Mutating a minibinder against a ribosomal subunit interface protein

The target was the ribosomal subunit interface protein from Bacteriovoracales, or possibly one domain of it.

Target sequence: MKCTITFRNLDHTEALDNKIKTKSEKLTKFLGPEATIKWVCWVEKKKQYAEAIVAHKSNSFIAKAESEDLYKTMDIVLDKISGQIEHAR

Starting binder: MKLSDLHSEETVDALLDFTARKIRKIIREGKGVGRRIGEVLQSVYNMFAQQVDSEKDKKEIKRDLVELVREKLAQ

Here is the predicted structure of the unmutated complex.
């Protein structure tokens, strides 16, 4: 699964990048390895925000979330996208 | 209301790039062009429209989407 990540106003590290890629692999059991995901992540005040767009063949899915923890926020986004994929079946 | 009010400009741009690629493929294939383009645009519109309650906002979202897709296709 191709994964690209953008942090607004922040640099990301290889360790963070690897963690995000690992979390994103959750979707491969629904879509397969050819799917792509693009993340946009940022921090504003006390909130950690994340958005993702997933593309697979002719389908696309989009979600956003926020919480106090970036990895929790990303899990919420992935859960929303997983639900969209299941409903599209 | 605009698409960038609901999602980051980076995410909207990525979605528009993907949408433009689908439309260019439909045009290249040349079968059912009008219907298939309409279906693509309706699908993308629904992603945003489900996030707003006002019919005014839904109309503005549709207008913004059409304009932005047109701009992407012109690139």
């Amino acid at each position: 699964m191709k994964c690209t990540i953008t942090f607004r106003n922040l640099d990301h590290t290889e360790a963070l990048d690897n963690k995000i890629k690992t979390k994103s692999e959750k979707l491969t059991k629904f879509l397969g390895p050819e799917a792509t995901i693009k993340w946009v992540c940022w921090v504003e005040k006390k909130k950690q925000y994340a958005e993702a767009i997933v593309a697979h063949k002719s389908n696309s899915f989009i979600a956003k979330a926020e919480s106090e923890d970036l990895y929790k926020t990303m899990d919420i986004v992935l859960d929303k996208i997983s639900g969209q994929i299941e409903h599209a079946r | 209301m605009k698409l960038s009010d609901l999602h980051s400009e980076e995410t909207v741009d990525a979605l528009l790039d993907f949408t433009a690629r689908k439309i260019r493929k439909i045009i290249r294939e040349g079968k059912g062009v009008g219907r298939r383009i309409g279906e693509v645009l309706q699908s993308v519109y629904n992603m945003f429209a489900q996030q707003v309650d006002s019919e005014k906002d839904k109309k503005e979202i549709k207008r913004d989407l059409v304009e932005l897709v047109r701009e992407k296709l012109a690139q």

Every structure and outcome here was computed, and none has been confirmed by experiment.

Round 1. Mutating the binder's threonine 11 to proline, lysine 22 to valine and glutamine 51 to leucine yielded a design predicted to grip the target less firmly than its parent, the starting design. Thr11 had hydrogen-bonded to target Glu51 and rested on Ile62, Lys22 had bonded to the backbone of target Ser58, and Gln51 had grazed target Lys64. The variant could not be placed reliably. Proline lacks threonine's hydroxyl and can distort a helix, so it was a plausible but unproven cause.

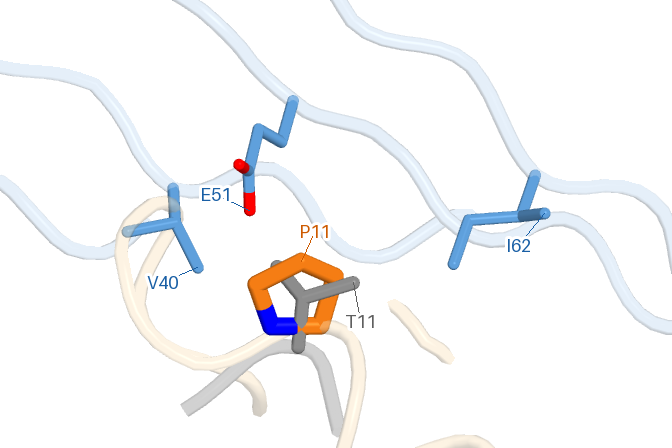
Threonine 11 to proline overlaid on the parent's pose, with the old side chain gray, the new one orange, and target Val40, Glu51 and Ile62 blue. In every panel, a dashed line is a polar contact in that particular model; only those that persist from model to model count as bonds in the text.

Round 2. Phenylalanine 48 to leucine left predicted affinity about as it was, and the parent was kept. Phe48, in the binder's second helix, had no consistent target contact, and the leucine only brushed target Ile62. Neighbouring Met47 gained a contact with target Phe61, to no evident benefit.

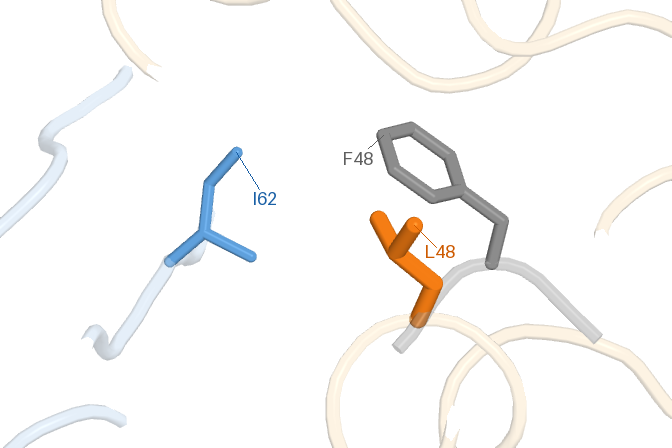
Phenylalanine 48 to leucine, beside target Ile62.

Round 3. For serine 8 to threonine, alanine 14 to methionine and methionine 47 to isoleucine, the predicted change in binding was a decrease. In the parent, loop residue Ser8 hydrogen-bonded to target Glu51, Ala14 lightly touched target Lys38 and Ile53, and Met47 lay against target Ser60 and Ile62. With no dependable model of the new complex, the contacts could not show which mutation hurt.

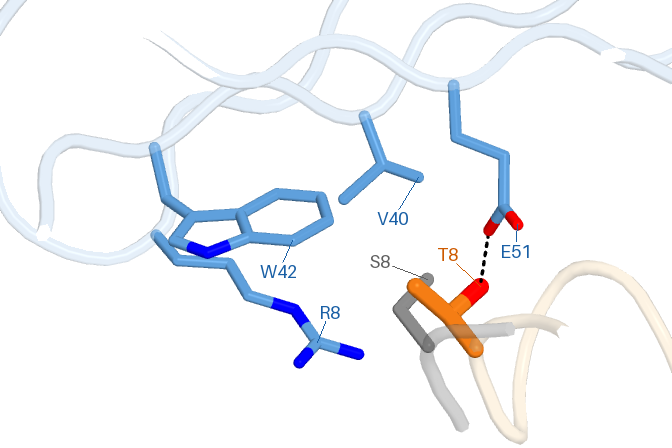
Serine 8 to threonine, with target Arg8, Val40, Trp42 and Glu51.

Round 4. Glutamate 10 to serine, leucine 15 to asparagine and methionine 47 to phenylalanine gave a binder expected to hold the target less firmly than the parent. Its position on the target was uncertain. The mutations removed the charge behind Glu10's salt bridge to target Arg8, put a polar group where Leu15 had met target Ile53, and replaced flexible Met47 with a rigid ring. Any of these could have contributed.

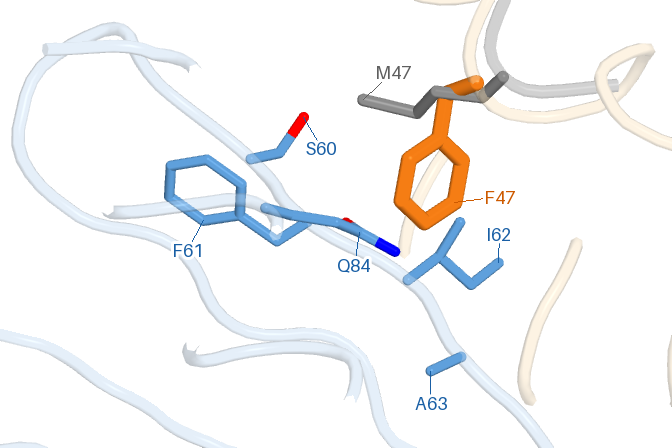
Methionine 47 to phenylalanine overlaid on the parent's pose, with target Ser60, Phe61, Ile62, Ala63 and Gln84.

Round 5. Leucine 6 to tyrosine with histidine 7 to glutamine weakened predicted affinity. In the binder's N-terminal loop, Leu6 had made a backbone hydrogen bond to target Lys64, while His7 had lain against target Glu51, Ile62 and Lys64. Losing that flat ring may have cost packing, but no trustworthy pose emerged, and the tyrosine could also have been responsible.

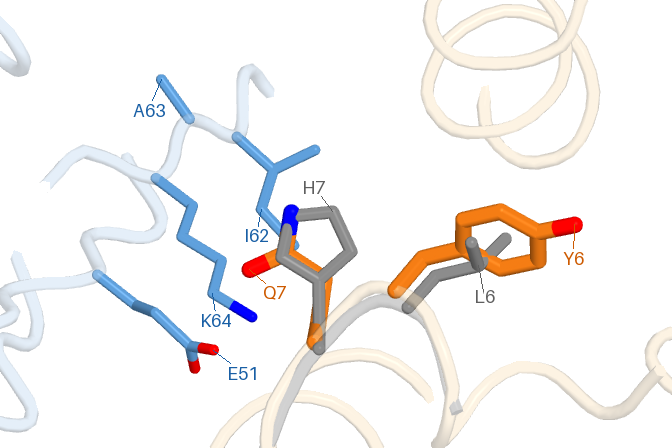
Histidine 7 to glutamine and leucine 6 to tyrosine, with target Glu51, Ile62, Ala63 and Lys64.

Round 6. Serine 8 to threonine with lysine 22 to glutamine brought a large increase in computed binding, and this became the parent. Thr8 kept serine's hydrogen bonding to target Glu51 and added packing against target Arg8, Val40, Trp42 and Glu51. Gln22 lost lysine's bond to the backbone of target Ser58 and only skimmed that residue. Threonine's extra methyl group plausibly filled space while preserving the hydroxyl, but neither mutation was tested alone, and the same threonine had been part of the weaker design in round 3.

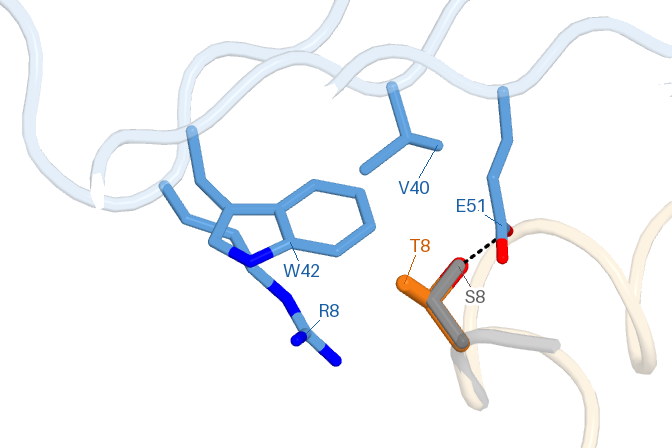
Serine 8 to threonine, among target Arg8, Val40, Trp42 and Glu51.

Round 7. Threonine 8 to tyrosine, glutamate 10 to aspartate and leucine 15 to valine produced a binder predicted to grip far less firmly than the parent. It had no reliable placement. Tyrosine may have been too large for the space Thr8 occupied by target Trp42 and Glu51. The other mutations shortened Glu10, which had reached target Arg8 and Val40, and Leu15, which had reached target Ile53.

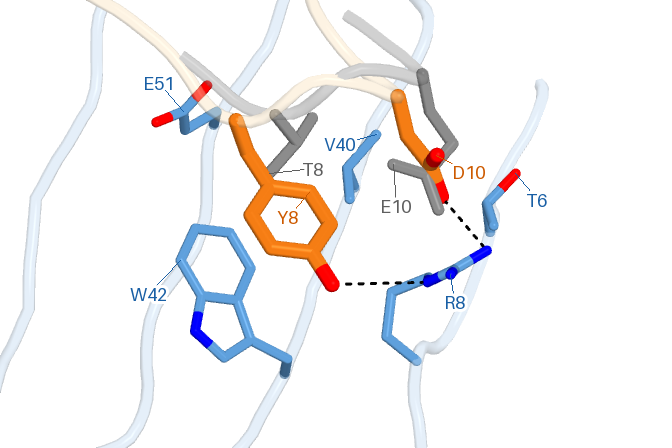
Threonine 8 to tyrosine and glutamate 10 to aspartate, with target Thr6, Arg8, Val40, Trp42 and Glu51.

Round 8. Glutamate 10 to proline, on its own, greatly weakened modelled affinity and left the binding geometry uncertain. Glu10 had formed a salt bridge with target Arg8 and leaned on target Val40. Proline offers no charge and constrains the backbone, so the loss could reflect the missing salt bridge, a disturbed start to the first helix, or both.

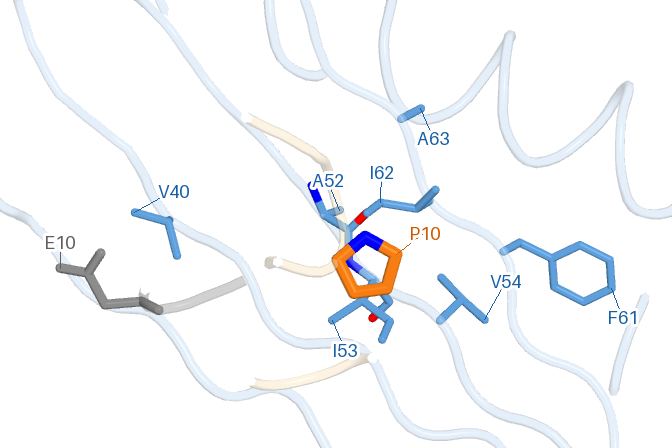
Glutamate 10 to proline overlaid on the parent's pose, with target residues including Val40, Ile53 and Ile62.

Round 9. With histidine 7 to phenylalanine, phenylalanine 18 to glutamine and leucine 68 to lysine, predicted binding decreased. Phe7 gave up the hydrogen bond that His7 made to target Glu51 in this parent, but added contact with target Ala63. Phe18 had covered target Ala55, Ser58, Asn59 and Ser60, whereas Gln18 reached only Ala55, a possible source of the loss. Position 68, in the binder's third helix, had no lasting target contact either way, though a charge there might have affected the fold.

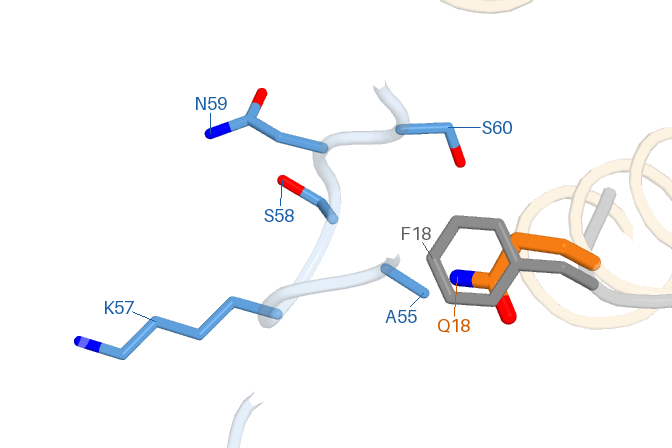
Phenylalanine 18 to glutamine, with target Ala55, Lys57, Ser58, Asn59 and Ser60.

Round 10. Threonine 8 to serine plus phenylalanine 18 to asparagine yielded a binder expected to hold on far less firmly than the parent. The complex could not be modelled with confidence. Serine removed the methyl group from a residue nestled against target Val40 and Trp42, and asparagine removed the ring spanning target Ala55 and Ser58 to Ser60. Lost packing at both ends of the first helix was a reasonable inference, though the two effects could not be separated.

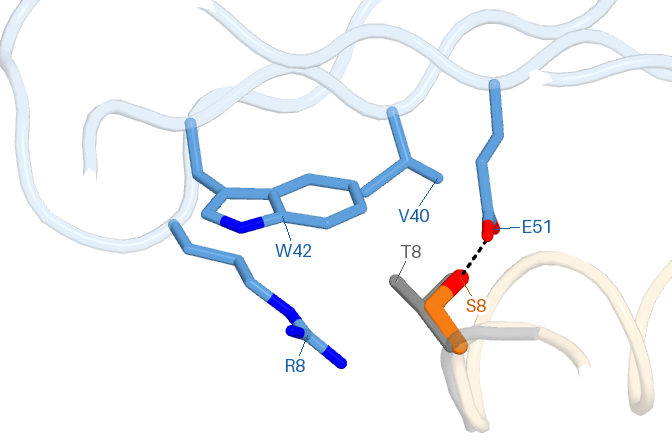
Threonine 8 to serine, with target Arg8, Val40, Trp42 and Glu51.

Round 11. Histidine 7 to phenylalanine alone improved predicted affinity and was carried forward. As in round 9, the ring lost the hydrogen bond to target Glu51, kept its packing against Glu51, Ile62 and Lys64, and extended to Ala63. Covering this strand surface apparently mattered more than that bond. The result also pointed to the mutations at binder positions 18 and 68, singly or together, as the trouble in round 9.

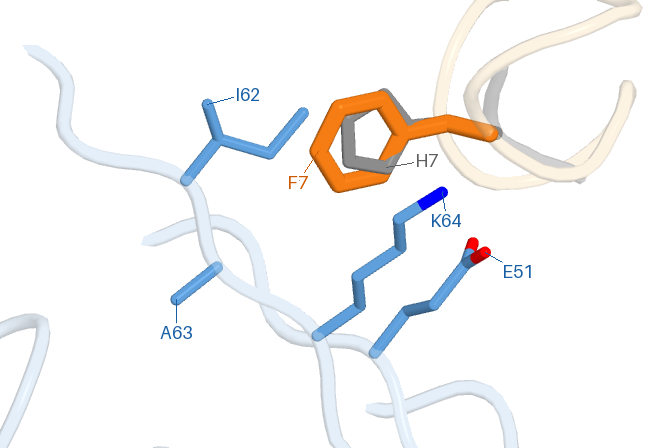
Histidine 7 to phenylalanine, with target Glu51, Ile62, Ala63 and Lys64.

Round 12. Phenylalanine 7 to tyrosine, glutamine 51 to phenylalanine and valine 52 to threonine increased computed binding, and all three passed into the parent. Tyr7 touched the same target residues as Phe7. Binder Phe51 settled against target Lys64, which Gln51 had only grazed, while loop position 52 made no regular contact before or after. An aromatic ring suits the hydrocarbon stem of a lysine, so that contact may have helped, but no variant isolated it.

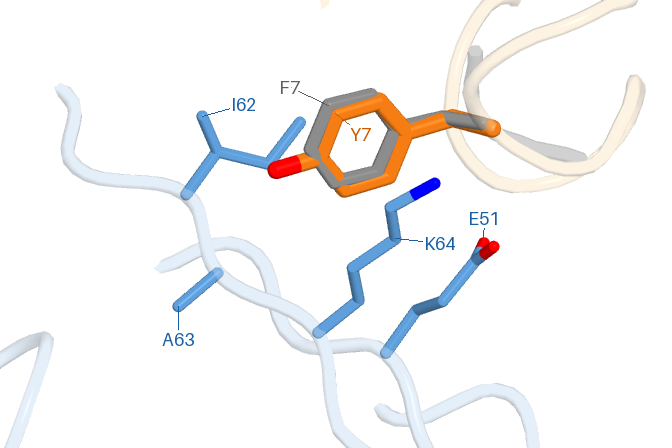
Phenylalanine 7 to tyrosine, with target Glu51, Ile62, Ala63 and Lys64.

Round 13. Leucine 15 to valine gave a binder predicted to grip less firmly than the parent. Both side chains sat against target Ile53, so the contacts alone did not explain the drop. Valine is shorter and less favorable in a helix, and may have fitted less snugly or made the first helix less stable.

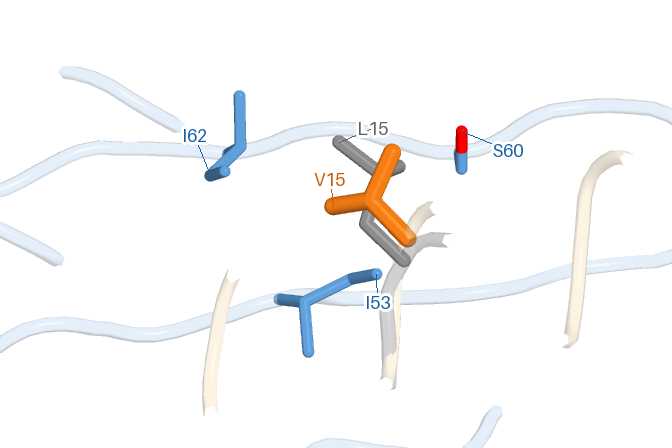
Leucine 15 to valine, with target Ile53, Ser60 and Ile62.

Round 14. Leucine 15 to valine combined with glutamine 50 to serine lowered expected affinity. Val15 again met target Ile53, and position 50 in the binder's second helix had no persistent target contact as either residue. Given round 13, the valine was probably enough to account for the loss.

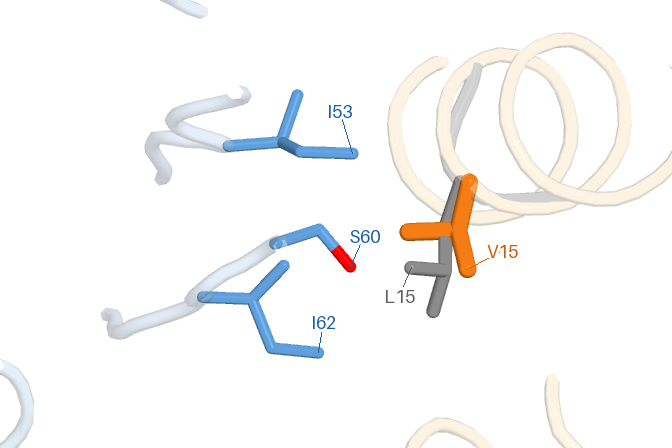
Leucine 15 to valine, near target Ile53, Ser60 and Ile62.

Round 15. For threonine 8 to arginine, glutamate 10 to glutamine and threonine 11 to phenylalanine, the prediction was a large decrease in binding. No credible pose was found. Both threonines had hydrogen-bonded to target Glu51, and both were replaced by bulky side chains. Glutamine also removed the charge paired with target Arg8, while the binder's new arginine may have repelled that same residue.

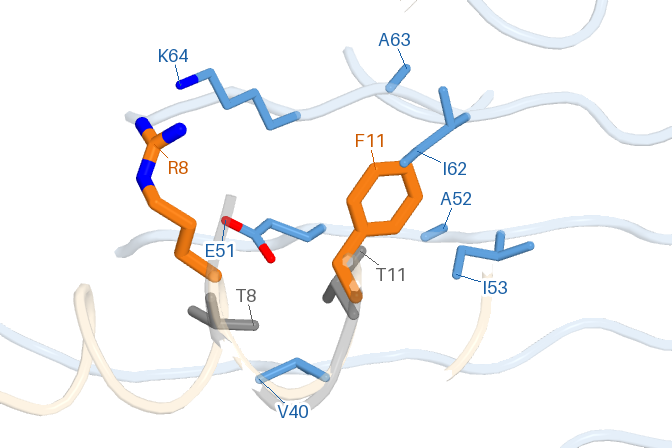
Threonine 8 to arginine and threonine 11 to phenylalanine overlaid on the parent's pose, with target residues including Val40, Glu51, Ile53 and Ile62.

Round 16. Leucine 15 to lysine yielded a binder modelled to grip far less firmly than the parent. Yet Lys15 kept the contact with target Ile53, added Ile62, and hydrogen-bonded to the side chain and backbone of target Ser60. Binder Ala14 and Phe48 also gained packing against target Ile53 and Ile62, respectively. These gains did not explain the result. Most likely, partly burying a charge beside two isoleucines cost more than the new bonds returned.

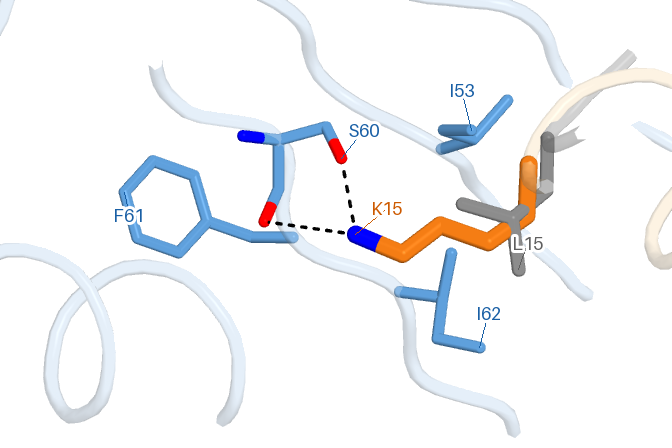
Leucine 15 to lysine, with target Ile53, Ser60, Phe61 and Ile62.

The best design overall came from round 12, with a confidently modelled interface and far stronger predicted binding than the start. Its net mutations were histidine 7 to tyrosine, serine 8 to threonine, lysine 22 to glutamine, glutamine 51 to phenylalanine and valine 52 to threonine.

Final binder: MKLSDLYTEETVDALLDFTARQIRKIIREGKGVGRRIGEVLQSVYNMFAQFTDSEKDKKEIKRDLVELVREKLAQ

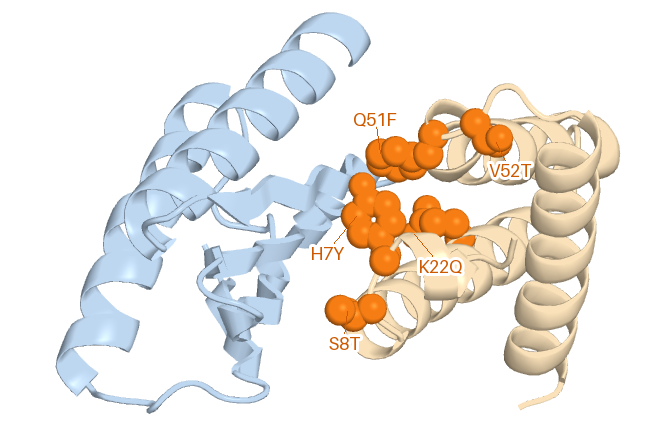
The whole final complex, with the target pale blue, the binder pale orange, and side chains that differ from the start as orange spheres.

The predictions favored a binder that covered the target's strands mainly with its N-terminal loop and first helix. Next to Leu6 and its backbone bond to target Lys64, position 7 did best with phenylalanine or tyrosine lying across target Glu51 and Ile62 to Lys64. The favored designs had small hydroxyl side chains, Thr8 and Thr11, bonded to target Glu51, and an acidic Glu10 paired with target Arg8.

Further along, the preference was for hydrophobic packing: binder Leu15 on target Ile53, and probably Phe18 across target Ala55 and Ser58 to Ser60. Binder Ala14, Met47 and Phe51 completed the interface against target Lys38, Ile62 and Lys64, respectively, although their individual contributions were not established.

The clearest things to avoid, each tested alone, were proline at binder position 10 and valine or lysine at 15. Combined mutations also argued, less directly, against bulky residues at 8 or 11 and polar amides at 18. On this surface, the predictions favored well-fitted nonpolar side chains at 7 and 15, even over alternatives that made more hydrogen bonds.